Mutations in a minibinder against a PadR-domain protein

The target is a transcription regulator PadR N-terminal domain-containing protein from Acidobacteriota, possibly a single domain of it: MSTVDNQRGALELLQGTLEVLILRSLQVAPNHAYGISQFLERQSEYEFLVDNGSLYPALQRLLQRRWITSQWKKSSNGRRAKYYRLTALGRTQLVAAKSRWLRFVEAMGRILAPQR

The starting design is a 65-residue minibinder: SEKEEIKELLREALKILEKFEKYVRKLMKYAIENGMDEKLAKKIYSEIRYEIFGYADDIMEALEQ

A model of the two together, with the target as the first chain:
């Protein structure tokens, strides 16, 4: 029950983490905000909950940096939706961020490993 | 100015949408815990969330004016 609050706290503490996850979602396919949220929640097996209050400010920062662009498109049900997609700069930033994350995980693994 | 007042109202509307999303998620969890079919509850939640995000898209666009 309280894991929802802890997950939100972890994402907010590491502000850049949500932005990288958004870039990863858009690497798979262009998508609108709702679809990005669903992708992140499903791929994390609902360990991370990504609500509109967290998502839209992150999307705005990525737009301002020109790491993503947006376009209004009609969805399958006829309602328009704002679709986001990676730019070339955003792809470069995602590659760099993934590399930094993998090094971080490896370092954490060494620190947390049993002594021997 | 009237522009700044309108923008403040739009920001308040975004806060209302954020609270509503959290409420609907909490309601879904309570409904499942109290016997609602999980597949049905999640479907209704997803449909409501889709609409919330749609309204948020429109409000964000209005703020860009």
């Amino acid at each position: 029950m309280s894991t929802v609050d802890n997950q939100r706290g972890a994402l907010e503490l590491l502000q850049g983490t949500l932005e990288v996850l958004i870039l990863r979602s858009l690497q798979v396919a262009p998508n609108h905000a709702y679809g990005i949220s669903q992708f992140l929640e499903r791929q994390s097996e609902y360990e991370f909950l990504v609500d509109n209050g967290s998502l839209y400010p992150a999307l705005q920062r990525l737009l301002q940096r020109r790491w993503i662009t947006s376009q209004w498109k009609k969805s399958s049900n006829g309602r328009r939706a704002k679709y986001y997609r990676l730019t070339a700069l955003g792809r470069t930033q995602l590659v760099a961020a993934k590399s930094r994350w993998l090094r971080f995980v490896e370092a954490m693994g060494r620190i947390l490993a049993p002594q021997r | 100015s009237e522009k700044e007042e309108i923008k403040e109202l739009l920001r308040e509307a975004l806060k209302i949408l954020e609270k509503f999303e959290k409420y609907v998620r909490k309601l879904m969890k309570y409904a499942i815990e109290n016997g609602m079919d999980e597949k049905l509850a999640k479907k209704i939640y997803s449909e409501i969330r889709y609409e919330i995000f749609g309204y948020a898209d429109d409000i964000m666009e209005a703020l860009e004016q």

The site combines a largely helical patch, including target Y34, E41, N52 and Y56, with strands bearing target W72, R79, R80 and K82. Binder helix 2 spans both, while helix 1 lies against target L49 to G53. All structures and binding effects are computed estimates, untested by experiment. Mutations are always in the binder.

1. R25K/I52H alters a residue resting on target L49 and one that grazes target N52. A large predicted loss follows, and the start remains the working design. The variant cannot be placed reliably, so neither mutation can be singled out.

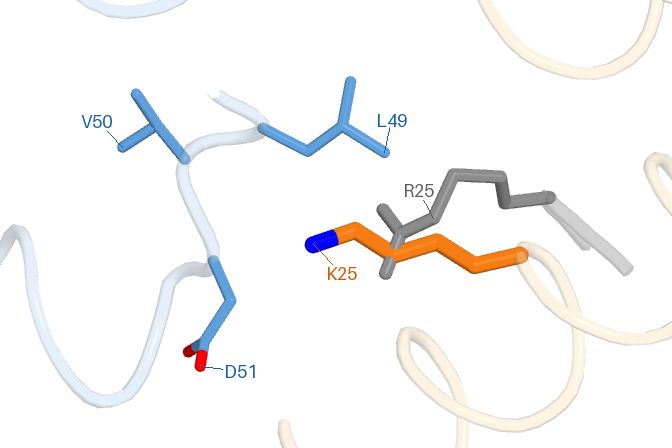
R25K near target L49, V50 and D51, with the old side chain gray, the new one orange and target residues blue. Throughout, dashed lines are the polar contacts of just the one model drawn; the text follows the consensus of the predictions, so the two can differ.

2. Y50K replaces a tyrosine that lies against target Y34 and hydrogen-bonds to target N77. Predicted binding is about unchanged, and the mutation is not kept. Lysine retains only the Y34 contact, suggesting that the bond to N77 is dispensable.

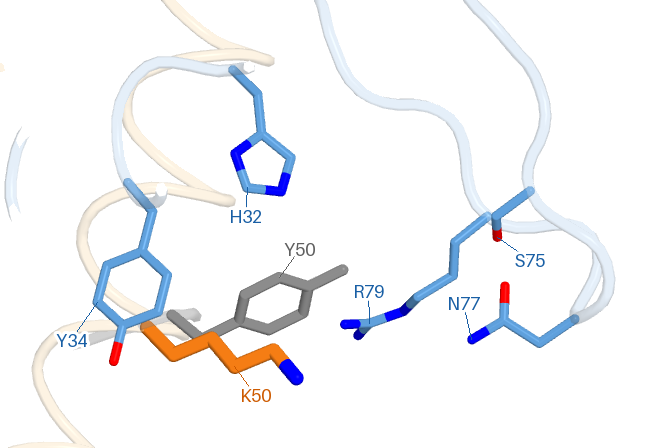
Y50K beside target Y34 and N77.

3. K22Q/F53S changes a lysine that skims target D51 and a ring nestled among target A33, Y34, S37, N52 and Y56. The result is a predicted loss. Binder S53 keeps only the backbone hydrogen bond to target Y56, and binder R49 loses its salt bridge to target E41. Lost aromatic packing is a plausible cause, though the mutations are not tested separately.

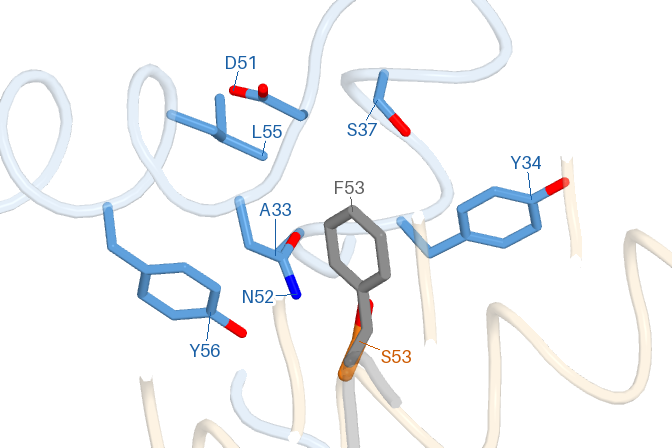
F53S among target A33, Y34, S37, N52 and Y56.

4. S46Q/G54F replaces a serine whose backbone bonds to target Y34 and a glycine with no lasting target contact. The pair gives a predicted gain and enters the working design. Binder Q46 adds hydrogen bonds to target Y34 and Q38, while F54 settles against target H32, S75, R79, R80 and A81. Both longer polar reach and newly covered surface may contribute.

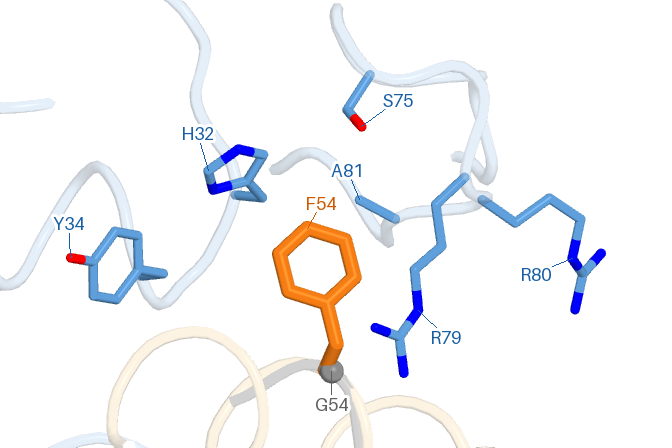
G54F with target H32, S75, R79, R80 and A81.

5. L17R/E18D affects a leucine whose backbone bonds to target N52 and a glutamate lying on target G53. The predicted loss is large. No dependable binding mode emerges, leaving the cause unresolved.

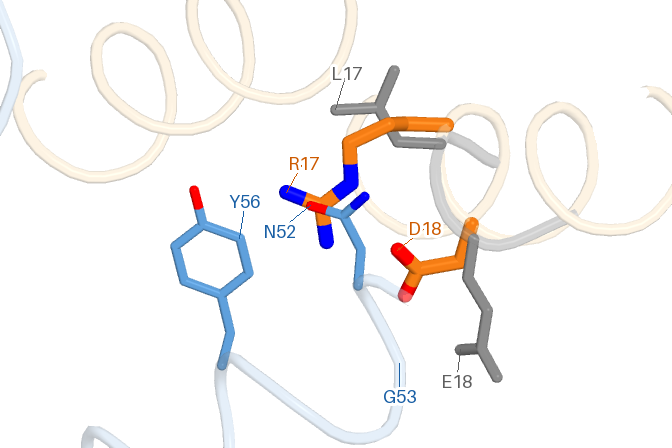
L17R/E18D near target N52, G53 and Y56.

6. Q46F exchanges the glutamine bonded to target Y34 and Q38 for an aromatic residue. This brings a predicted loss. The ring leans on target Q38 and the backbone bond survives, but packing apparently cannot replace the amide's hydrogen bonds.

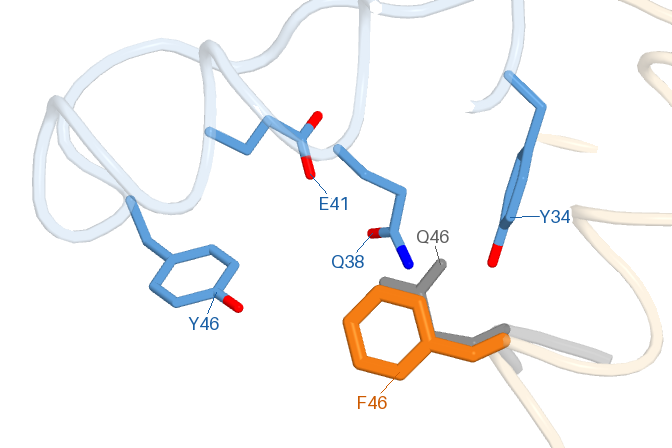
Q46F beside target Y34, Q38 and E41.

7. E18L replaces the glutamate against target G53. Again a loss is predicted. Leucine contacts target N52 and Y56 instead, while binder E21 loses its packing against target D51 and its bond to the N52 backbone. The new hydrophobic contact may disturb this polar arrangement.

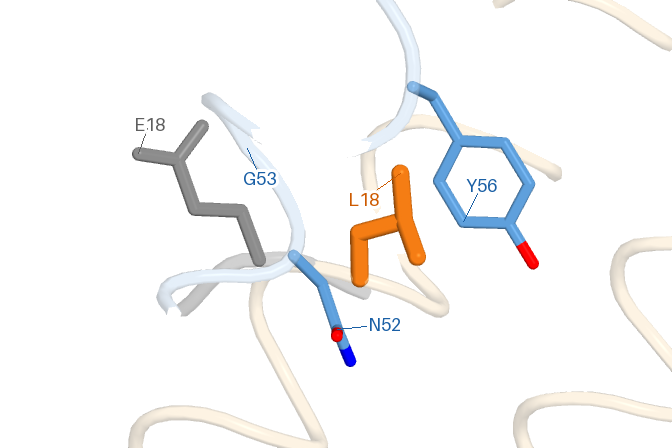
E18L with target N52, G53 and Y56.

8. R49M changes an arginine that touches target Y34, hydrogen-bonds to target S37 and the V50 backbone, and pairs with target E41. The variant shows a large predicted loss. Methionine merely brushes Y34, and binder Q46 also loses its side-chain hydrogen bonds. This spot probably requires a positive hydrogen-bond donor.

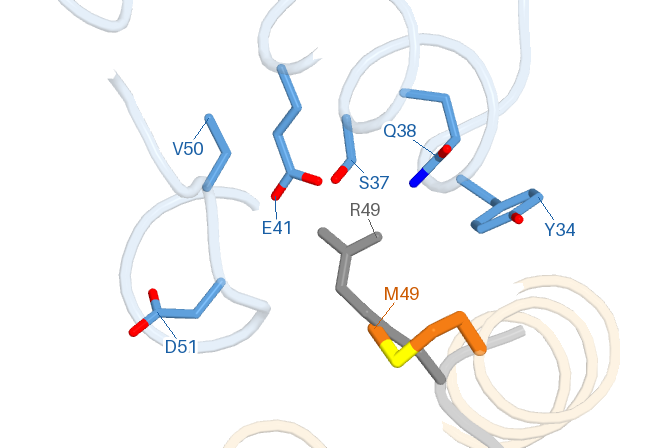
R49M among target Y34, S37, E41 and V50.

9. M60R replaces a methionine lying against target Y56 and Q60. A predicted gain carries it into the working design. Arginine contacts target Y56 and W72, and binder D57 gains packing against target A81 and a bond to the K82 backbone. The flat, cationic guanidinium group may suit these aromatic neighbors.

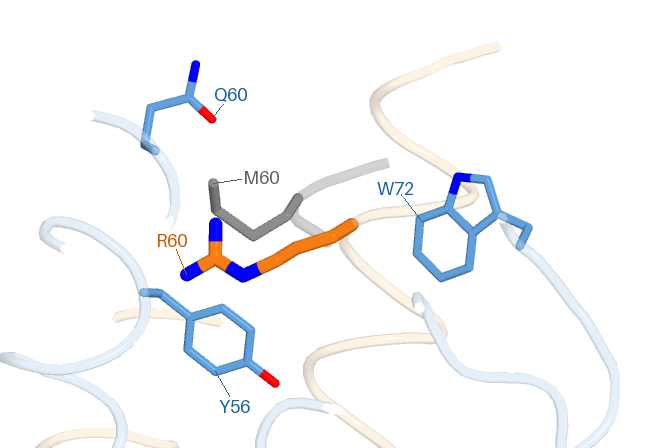
M60R near target Y56, Q60 and W72.

10. R49K/Y50K alters the arginine bonded to target S37, E41 and V50, and the tyrosine touching target Y34 and N77. The outcome is a predicted gain, and both lysines are kept. Binder K49 preserves arginine's polar contacts, and both lysines lie against target Y34. Y50K alone makes little difference in variant 2, which points toward R49K or the combination, although the background has since changed.

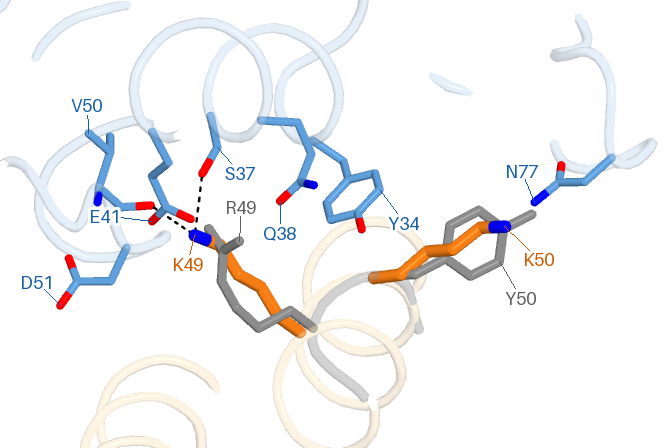
R49K/Y50K with target Y34, S37, E41, V50 and N77.

11. A56L enlarges a binder alanine that sits against target Y56. A predicted loss results. Leucine also reaches target N52, but the bond from binder L17 to N52 and the salt bridge from binder K22 to target D51 disappear. The extra bulk may displace helix 1.

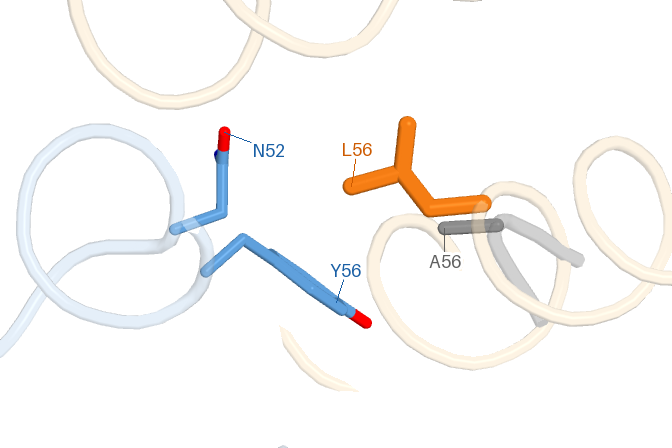
A56L beside target N52 and Y56.

12. E51Q/Y55W changes a glutamate salt-bridged to target R79 and a tyrosine that only skirts it. Together they give a predicted loss. Neither new residue engages R79 appreciably, and binder L17 and K22 lose their bonds to target N52 and D51. Any of these missing interactions could matter.

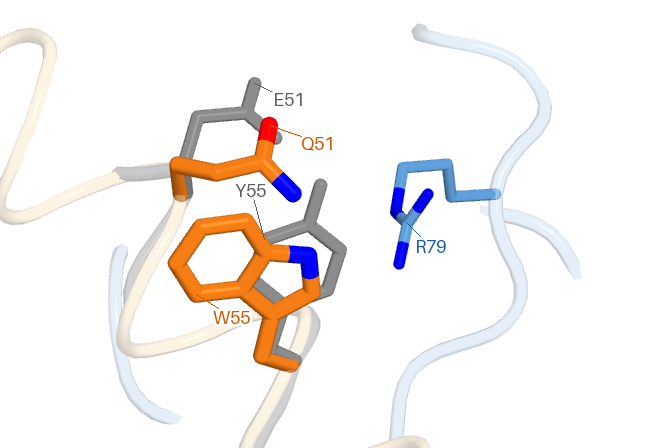
E51Q/Y55W near target R79.

13. E21R/F53L replaces a glutamate that touches target D51 and hydrogen-bonds to target N52, along with the ring seated between target Y34 and Y56. A large loss is predicted, and the binder's placement becomes uncertain. Disrupted hydrogen bonding and reduced packing are both possible causes.

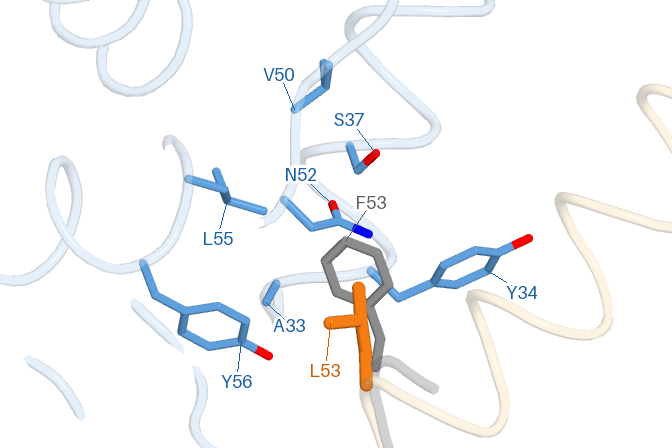
F53L among target A33, Y34, S37, L55 and Y56.

14. E18K/Y55A reverses the charge next to target G53 and trims the tyrosine grazing target R79. Predicted binding holds roughly level, so the working design stays. Lysine still lies on G53, suggesting that binder position 18 accepts a long polar side chain of either charge. The ring at binder position 55 seems to add little.

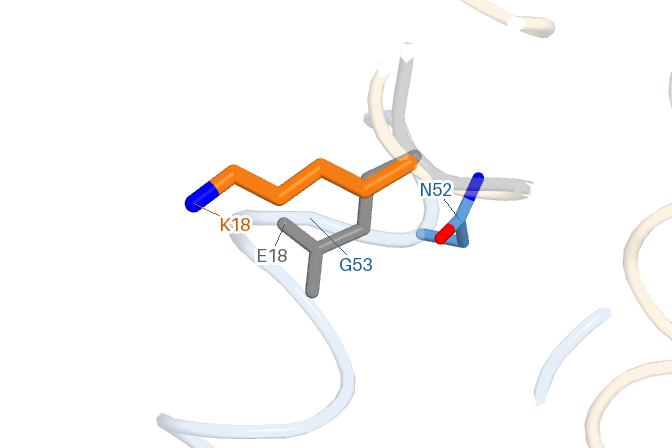
E18K beside target N52 and G53.

15. E51D shortens the binder glutamate paired with target R79. The prediction is essentially neutral, and the mutation is not adopted. Aspartate hardly reaches R79, so this salt bridge appears expendable, and its absence alone probably does not explain variant 12.

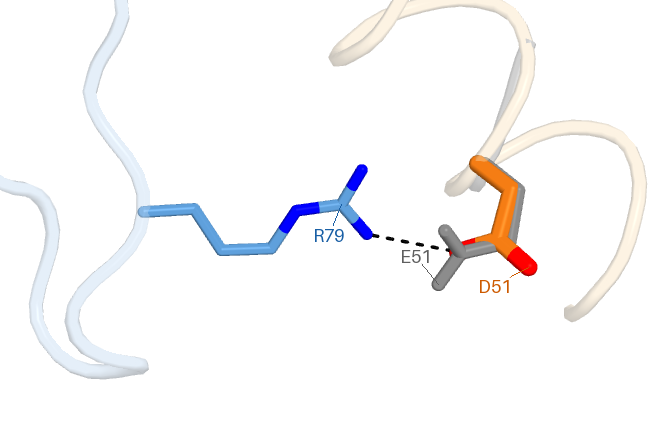
E51D with target R79.

16. F53E/F54R puts charges in place of two rings, one between target Y34 and Y56, the other against target H32, S75, R79 and A81. The predicted loss is large, with no trustworthy model of the complex. Charged side chains probably cannot reproduce the rings' packing, though their separate effects are unknown.

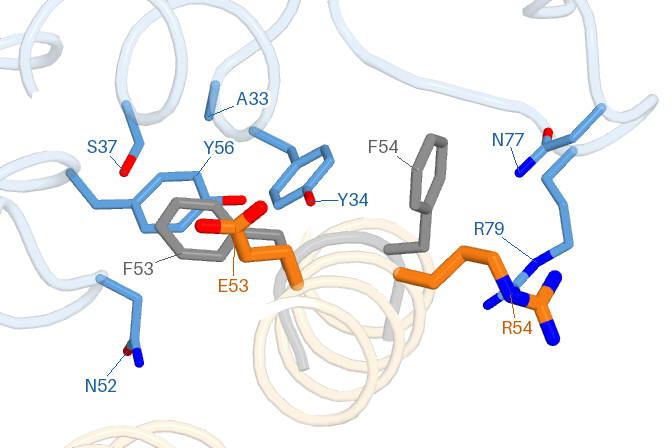
F53E/F54R laid onto the earlier design's pose, near target Y34, Y56, N77 and R79.

The best design comes from variant 10 and carries S46Q/R49K/Y50K/G54F/M60R, with a confidently modeled interface and a large predicted gain over the start: SEKEEIKELLREALKILEKFEKYVRKLMKYAIENGMDEKLAKKIYQEIKKEIFFYADDIREALEQ

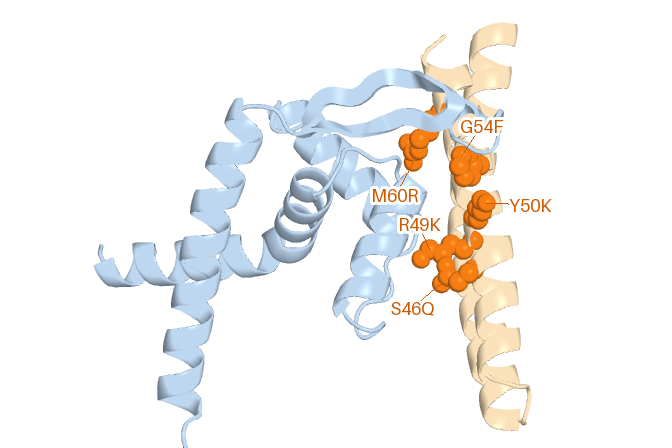
The final complex, with the target pale blue, the binder pale orange and side chains that differ from the start as orange spheres.

The predictions favor an aromatic center on binder helix 2, with F53 between target Y34 and Y56 and F54 against target H32 and the strands. They favor a positive hydrogen-bond donor at binder position 49, facing target S37, E41 and the V50 backbone, and arginine at 60, beside target Y56 and W72. Glutamine suits binder position 46 better than phenylalanine, although its benefit over serine cannot be separated from that of F54. On helix 1, the favored design keeps E21 bonded to target N52 and the basic K22 and R25 paired with target D51.

Binder positions 18, 50, 51 and 55 appear more permissive, accepting lysine, lysine, aspartate and alanine, respectively. The predictions disfavor methionine at binder position 49, leucine at 18 or 56, every tested pair that replaces F53, and the pairs R25K/I52H, L17R/E18D and E51Q/Y55W. Added hydrophobic contact seems a poor trade where it costs the polar bonds around the aromatic center.